# A minibinder for a bacterial 3-oxoacyl-[acyl-carrier-protein] reductase

Let's begin with a tyrosine, the catalytic residue of our target, 3-oxoacyl-[acyl-carrier-protein] reductase, an enzyme of bacterial fatty acid synthesis. A 66-residue minibinder is modelled against it and the surrounding loops. Every structure and outcome here is computed, so experiments could tell a different story.

Here is the target: MTTDETTQEIALITGASRGIGRSIAAHLAGPGRFVYINYQSNETAAKETLAAVNAAGGDGALLPFDVTDAEAVNAAVKQVIKEKGGVDILVNNAGIKKDMLMVMMKKESWQDVLDTNLTGFYNVTKPVVKKMLSKHKGRIINITSTSGQTGQAGQVNYSASKAGLIGATKALAREIASRNITVNAVAPGFIETEMTEDLSEKQLAQIEQTVPAGRLGKPEEVAATVAFLCTPEAAYITGQVIGINGGIC

And here is the starting binder: SELLRRAREVASSSSLSDEEIERRFQEIGEEFQEKYGGLGSPDYSLMNYPEFREFAEIYYRWLENR

The two are predicted to dock like this:
Amino acid sequence: MTTDETTQEIALITGASRGIGRSIAAHLAGPGRFVYINYQSNETAAKETLAAVNAAGGDGALLPFDVTDAEAVNAAVKQVIKEKGGVDILVNNAGIKKDMLMVMMKKESWQDVLDTNLTGFYNVTKPVVKKMLSKHKGRIINITSTSGQTGQAGQVNYSASKAGLIGATKALAREIASRNITVNAVAPGFIETEMTEDLSEKQLAQIEQTVPAGRLGKPEEVAATVAFLCTPEAAYITGQVIGINGGIC
Amino acid sequence: SELLRRAREVASSSSLSDEEIERRFQEIGEEFQEKYGGLGSPDYSLMNYPEFREFAEIYYRWLENR
Repeated sequence: MTTDETTQEIALITGASRGIGRSIAAHLAGPGRFVYINYQSNETAAKETLAAVNAAGGDGALLPFDVTDAEAVNAAVKQVIKEKGGVDILVNNAGIKKDMLMVMMKKESWQDVLDTNLTGFYNVTKPVVKKMLSKHKGRIINITSTSGQTGQAGQVNYSASKAGLIGATKALAREIASRNITVNAVAPGFIETEMTEDLSEKQLAQIEQTVPAGRLGKPEEVAATVAFLCTPEAAYITGQVIGINGGIC
Repeated sequence: SELLRRAREVASSSSLSDEEIERRFQEIGEEFQEKYGGLGSPDYSLMNYPEFREFAEIYYRWLENR
């Protein structure tokens, strides 16, 4: 019989099948921590994240749900509470973009981005934070973007959703700080992902010229900051927006 | 640059109504989104692609003449 259900920290990362979410899941992994890997549809990619969690010495499980489906989210969080007693670390990373000029942006593209990036945060965070409050323990990290800090052409919907998430971070942090729960945003800039392989050498060079550090960031550089925010040493850091952008802003 | 060629043809049409030209610009914009848009890099905007910036300029210049 294992005894770790009462001594384990339980992490839930939304949108964890690839990219920054995968790197966060792997970086949070380790002895004494159980990682729930949320994904919407790509189980094969999510299994790769689980393999990375295991390779890092951690334990975890897949947890499929669409963050926009409030009933599915409630059912999944109830399952986590039943199995593990709640969520100690919540990383809201699930998000989409549907870039377009404002003048050509369909209402659906506007709404879909807000539904996933903002409403999805609400759907997941509400049942999770209720249990954190009862346990007087929690870490909530919201993955935002430089686009939510500065705005970005072609991303009126995405920038709005990520700026809204910054506002929500600050408000929730003030509301629950007295209960030993921190709420912070991490705002990545240009980060290498599987999708940056599709960029030409010229496109990459142009991006690198606009970044004061002269390069794209790595997913691990985002994940390391997230992991630090989950430590006891970070207990006084709450309501903050920490940019990881190589000096863009 | 198939999408840009189509955009230039649409912008210079003398036979299509303004409404039809607008609809075709919308279609081309959506094809750009499909070609360059993705789930993997939220930090890279469609406007970071020079081809899409040129498309936007074609459309804006068409609007200026309406």

That tyrosine is Tyr158. The binder's long loop reaches it and also meets the target's Lys97, Gln152 and Phe190. Binder helices 2 and 3 lie against the target's stretch from Lys98 to Lys106. We compare each mutant with the current lead, initially this design.

## N48G and Y59Q

With N48G and Y59Q, predicted binding goes sharply downward. The binder's Asn48 hydrogen-bonds to the target's Gln152, and its Tyr59 rests on Val103 and Met104. Glycine has no side chain and glutamine no ring, so both contacts may suffer, but the mutant's placement is too uncertain to tell.

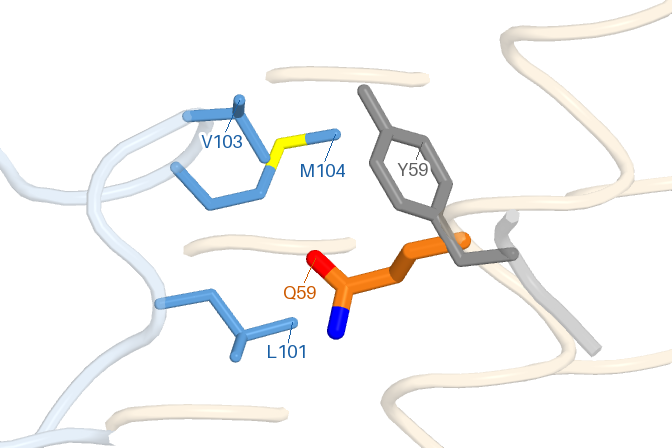
Y59Q near Leu101, Val103 and Met104, with the old side chain gray, the new one orange and target residues blue. Here and below, any dashes link polar atoms that lie close in one sampled model; only those that persist from model to model count as bonds in the text.

## E30L and Y59F

If the binder takes on E30L and Y59F, its engagement will likely be preserved. Phenylalanine still covers the target's Val103 and Met104, suggesting the hydroxyl is dispensable. Leucine gives up the salt bridge to the target's Lys106, with little apparent net cost. The lead stays unchanged.

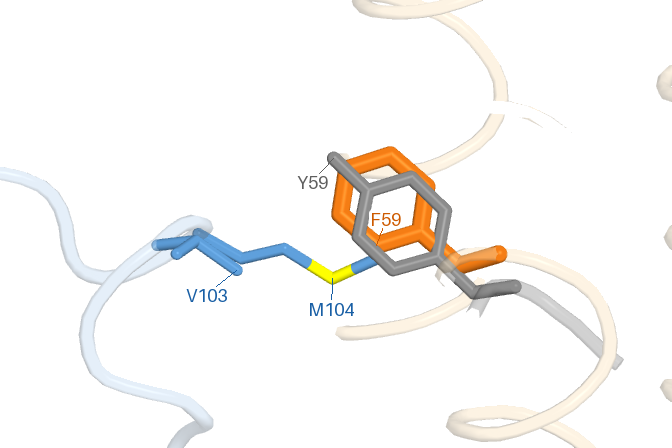
Y59F beside the target's Val103 and Met104.

## Y44E and Y60Q

Next come Y44E and Y60Q, and the modelled hold is looser. Glutamate at 44 keeps the backbone bond to the target's Lys97 and still meets Phe190 and Ile207, but loses Leu199. Glutamine at 60 lets go of the target's Leu101. Both greasy patches probably prefer a ring to a polar chain.

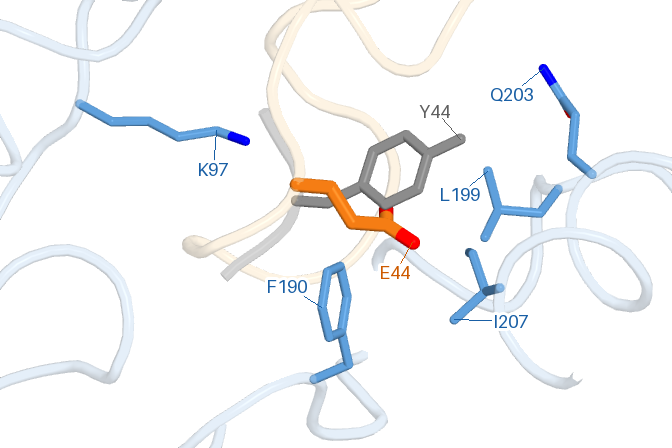
Y44E among the target's Lys97, Phe190, Leu199, Gln203 and Ile207.

## F25Y and F55W

When it comes to F25Y and F55W, predicted binding gets worse. Binder position 25 only grazes the target's Met104 with either ring. Tryptophan at 55 extends from Met104 to Met100 and Leu101, while the binder's Gln33 loses Met100 and its Asn48 loses Gln152. The added bulk may displace other contacts.

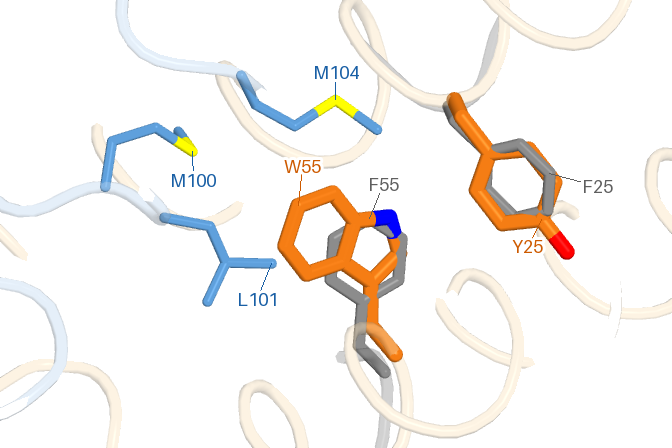
F55W and F25Y with the target's Met100, Leu101 and Met104.

## Q33R and L46N

Were the binder to take on Q33R and L46N, we would expect a loss of binding. Arginine stays against the target's Lys98 and Met100 but drops glutamine's hydrogen bond to the Asp99 backbone. Asparagine keeps leucine's contacts with Asp99. The binder's Glu30 also loses its salt bridge, so no single cause stands out.

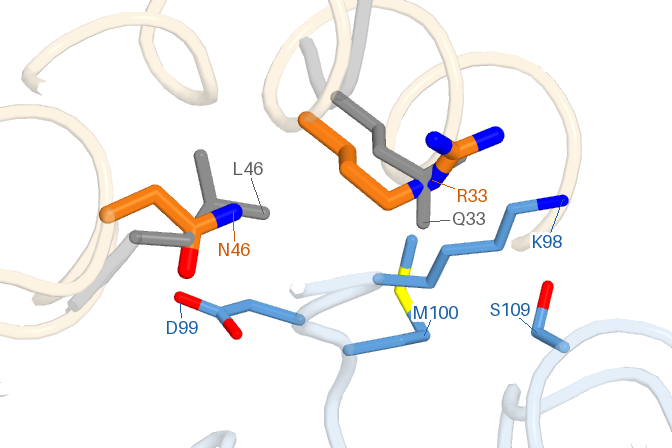
Q33R and L46N near the target's Lys98, Asp99, Met100 and Ser109.

## L46I and N48F

For L46I and N48F, the predicted direction is upward. Isoleucine holds the target's Asp99 as leucine does. Phenylalanine trades a hydrogen bond to the target's Gln152 for packing against both Gln152 and Phe190, and the binder's Phe52 gains Met100. Burying one ring against another is a plausible explanation, though neither substitution is tested alone. This mutant becomes the current lead.

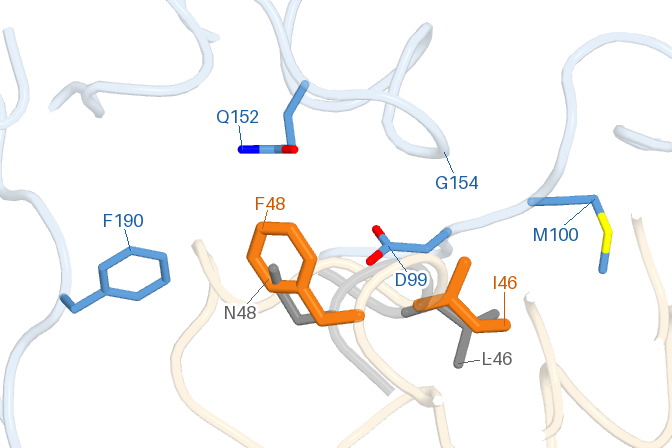
L46I and N48F with the target's Asp99, Met100, Gln152, Gly154 and Phe190.

## G29A and A56S

Give the binder G29A and A56S, and engagement will likely be about the same. Alanine at 29 adds a methyl against the target's Met100 and Met104, while the more polar serine at 56 nearly leaves Leu101. The effects may cancel, and we keep the current lead.

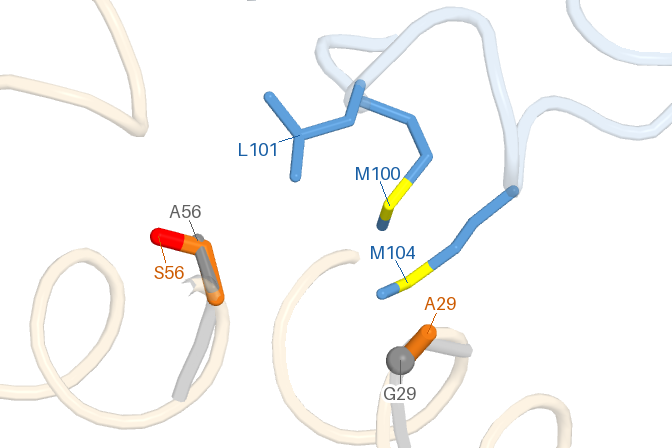
G29A and A56S by the target's Met100, Leu101 and Met104.

## S45V and I46K

With S45V and I46K, the modelled hold is far looser. The binder's Ser45 nestles against the target's Gln152 and Gln155 and hydrogen-bonds to the Ala153 backbone. Valine, lacking a hydroxyl, keeps none of this. Lysine at 46 leaves the target's Asp99 for Gln152, despite Asp99's inviting charge, and the binder's Tyr44 loses its bond to Lys97. The loop appears to shift.

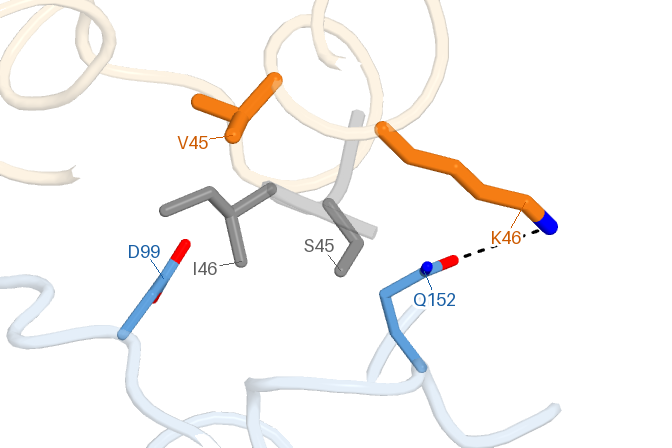
I46K and S45V near the target's Asp99 and Gln152, with the old binder laid onto the new pose.

## G29I and F55W

As for G29I and F55W, predicted binding gets much worse. Isoleucine presses on the target's Met100, which glycine only brushes, and tryptophan stays on Met104. Elsewhere, the binder's Ala56 loses Leu101 and its Tyr49 loses Gln203. Crowding would fit, given that the smaller alanine is tolerated at 29 and both mutants with Trp55 fall behind.

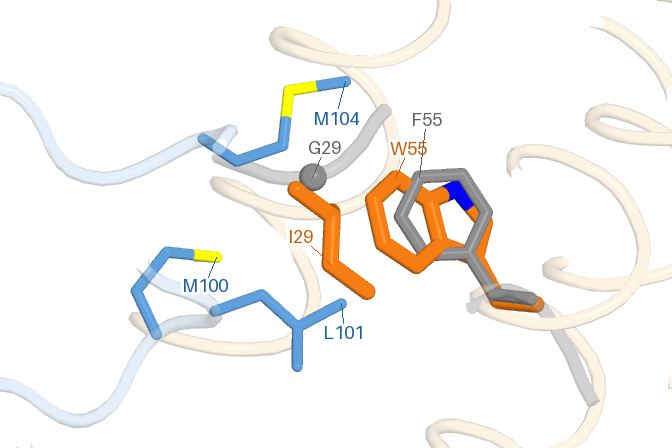
F55W and G29I against the target's Met100, Leu101 and Met104.

## P50E and F52W

Introducing P50E and F52W would bring a large predicted loss of binding. Proline at 50 hardly reaches the target, whereas glutamate forms a salt bridge with its Lys202. Tryptophan at 52 retains the target's Met100 and Leu101, but the binder's Ala56 comes off Leu101. The larger ring, or the missing proline, may unsettle helix 3.

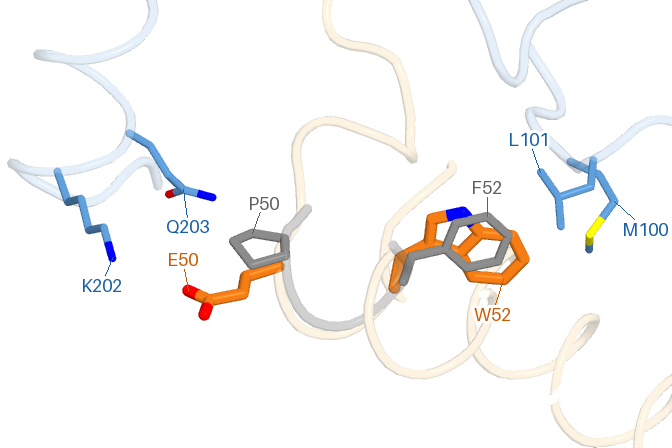
F52W and P50E with the target's Met100, Leu101, Lys202 and Gln203.

## M47N and Y59D

M47N and Y59D send predicted binding steeply downward. Asparagine at 47 keeps the target's Ala153 but loses Leu101, and aspartate at 59 keeps Met104 but loses Val103. Short polar groups probably cover this hydrophobic stretch poorly, consistent with what we see for glutamine and phenylalanine at 59.

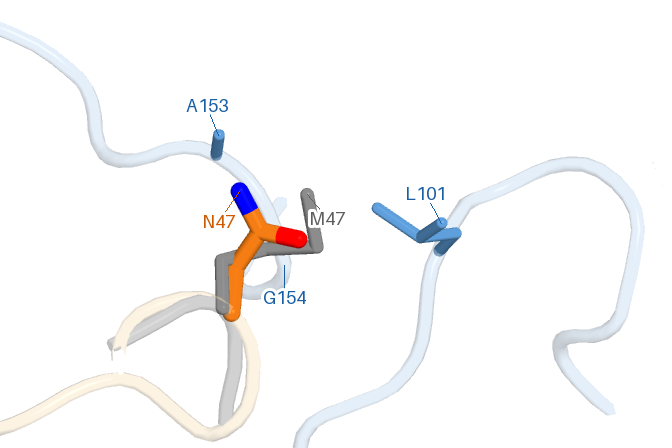
M47N near the target's Leu101, Ala153 and Gly154.

## G38S and S41P

If the binder adopts G38S and S41P, its engagement will likely be enhanced. Serine at 38 adds a hydrogen bond to the target's Lys97 backbone, which glycine lacks. Proline at 41 keeps the existing bond to Lys97 and lays its ring on Met195, Thr196 and Leu199. The binder's Gly37 also pairs backbones with Asp99. Both substitutions could stiffen the loop, and they go forward as the current lead.

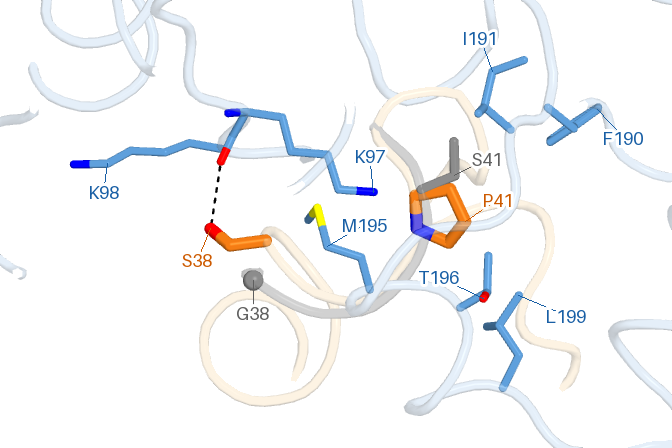
S41P and G38S among target residues including Lys97, Met195, Thr196 and Leu199.

## E30V and P42N

Take E30V and P42N, and the modelled hold is looser. Valine gives up the salt bridge to the target's Lys106, but so does the tolerated leucine, so its poorer fit to a helix may matter more. Asparagine at 42 retains the target's Gln155 and Tyr158 but loses proline's contact with Met195.

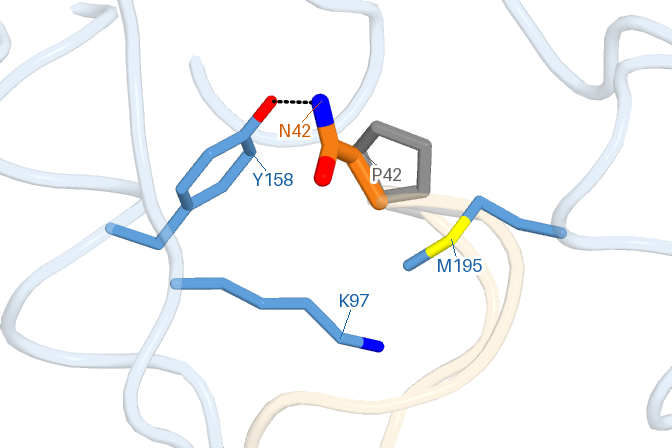
P42N beside the target's Lys97, Tyr158 and Met195.

## F25L and F52Y

Turning to F25L and F52Y, predicted binding gets worse. Leucine at 25 remains peripheral, though it could alter the binder's own core. Tyrosine at 52 hydrogen-bonds to the target's Leu101 backbone but loses Met100. As with tryptophan here, the binder's Ala56 leaves Leu101, hinting at little spare room.

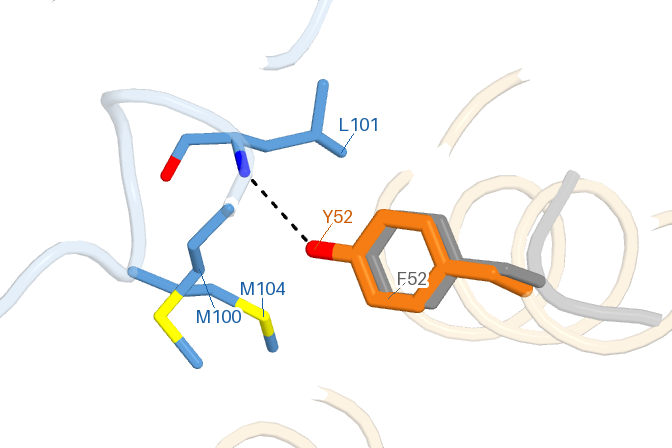
F52Y with the target's Met100, Leu101 and Met104.

## L39I and P42E

Were the binder to take on L39I and P42E, we would expect essentially no change in binding. Isoleucine keeps the backbone bond to the target's Lys97 but loses Asp198. Glutamate, like asparagine at 42, loses the target's Met195, yet adds a hydrogen bond to Tyr158 that may compensate. The current lead stands.

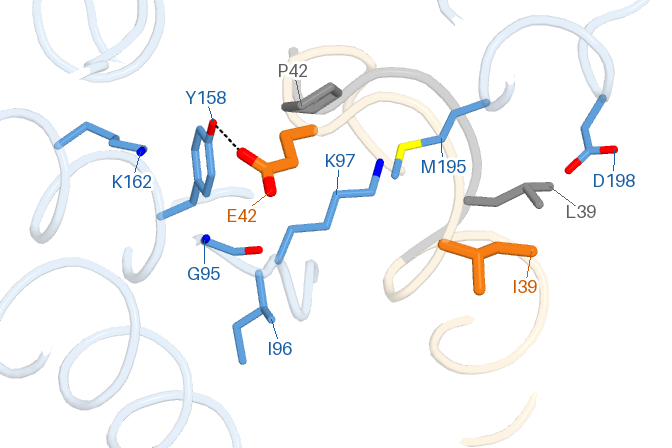
P42E and L39I among target residues including Lys97, Tyr158, Met195 and Asp198.

## What this target wants

The best design carries G38S, S41P, L46I and N48F. It is predicted to bind far better than the start, with a confidently modelled interface.

Here is its sequence: SELLRRAREVASSSSLSDEEIERRFQEIGEEFQEKYGSLGPPDYSIMFYPEFREFAEIYYRWLENR

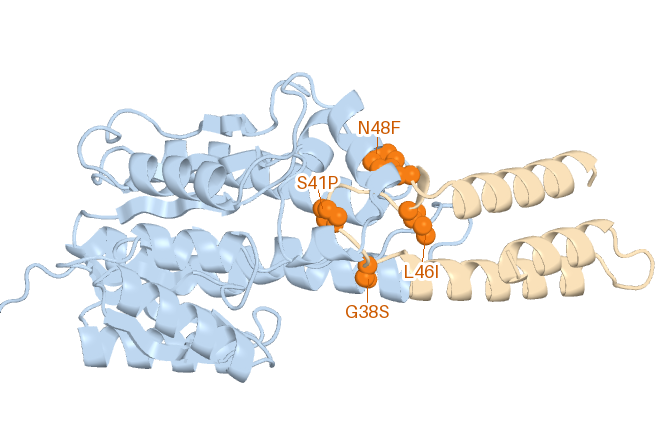
The final complex, with the target pale blue, the binder pale orange and side chains that differ from the start as orange spheres.

Remembering that every substitution comes paired, what do the predictions favor? First, a binder loop that hydrogen-bonds along the target's Lys97 to Asp99, with serine at 38 and isoleucine at 46. Small, polar Ser45 suits the target's Ala153 backbone. Binder rings at 44 and 48 cover Phe190, and prolines at 41 and 42 meet Met195, although glutamate appears acceptable at 42 beside Tyr158.

Second, they favor a close hydrophobic fit over the target's Met100 to Met104, supplied by the binder's Met47, Phe52, Phe55, Ala56, Tyr60 and an aromatic ring at 59. Helix 2 does well with glutamine at 33 and a small residue at 29.

The things to avoid are polar replacements on those greasy patches, extra bulk at 29, 52 or 55, and disturbing the loop at 45 and 46. In these models, a new salt bridge or hydrogen bond does not by itself guarantee a better design.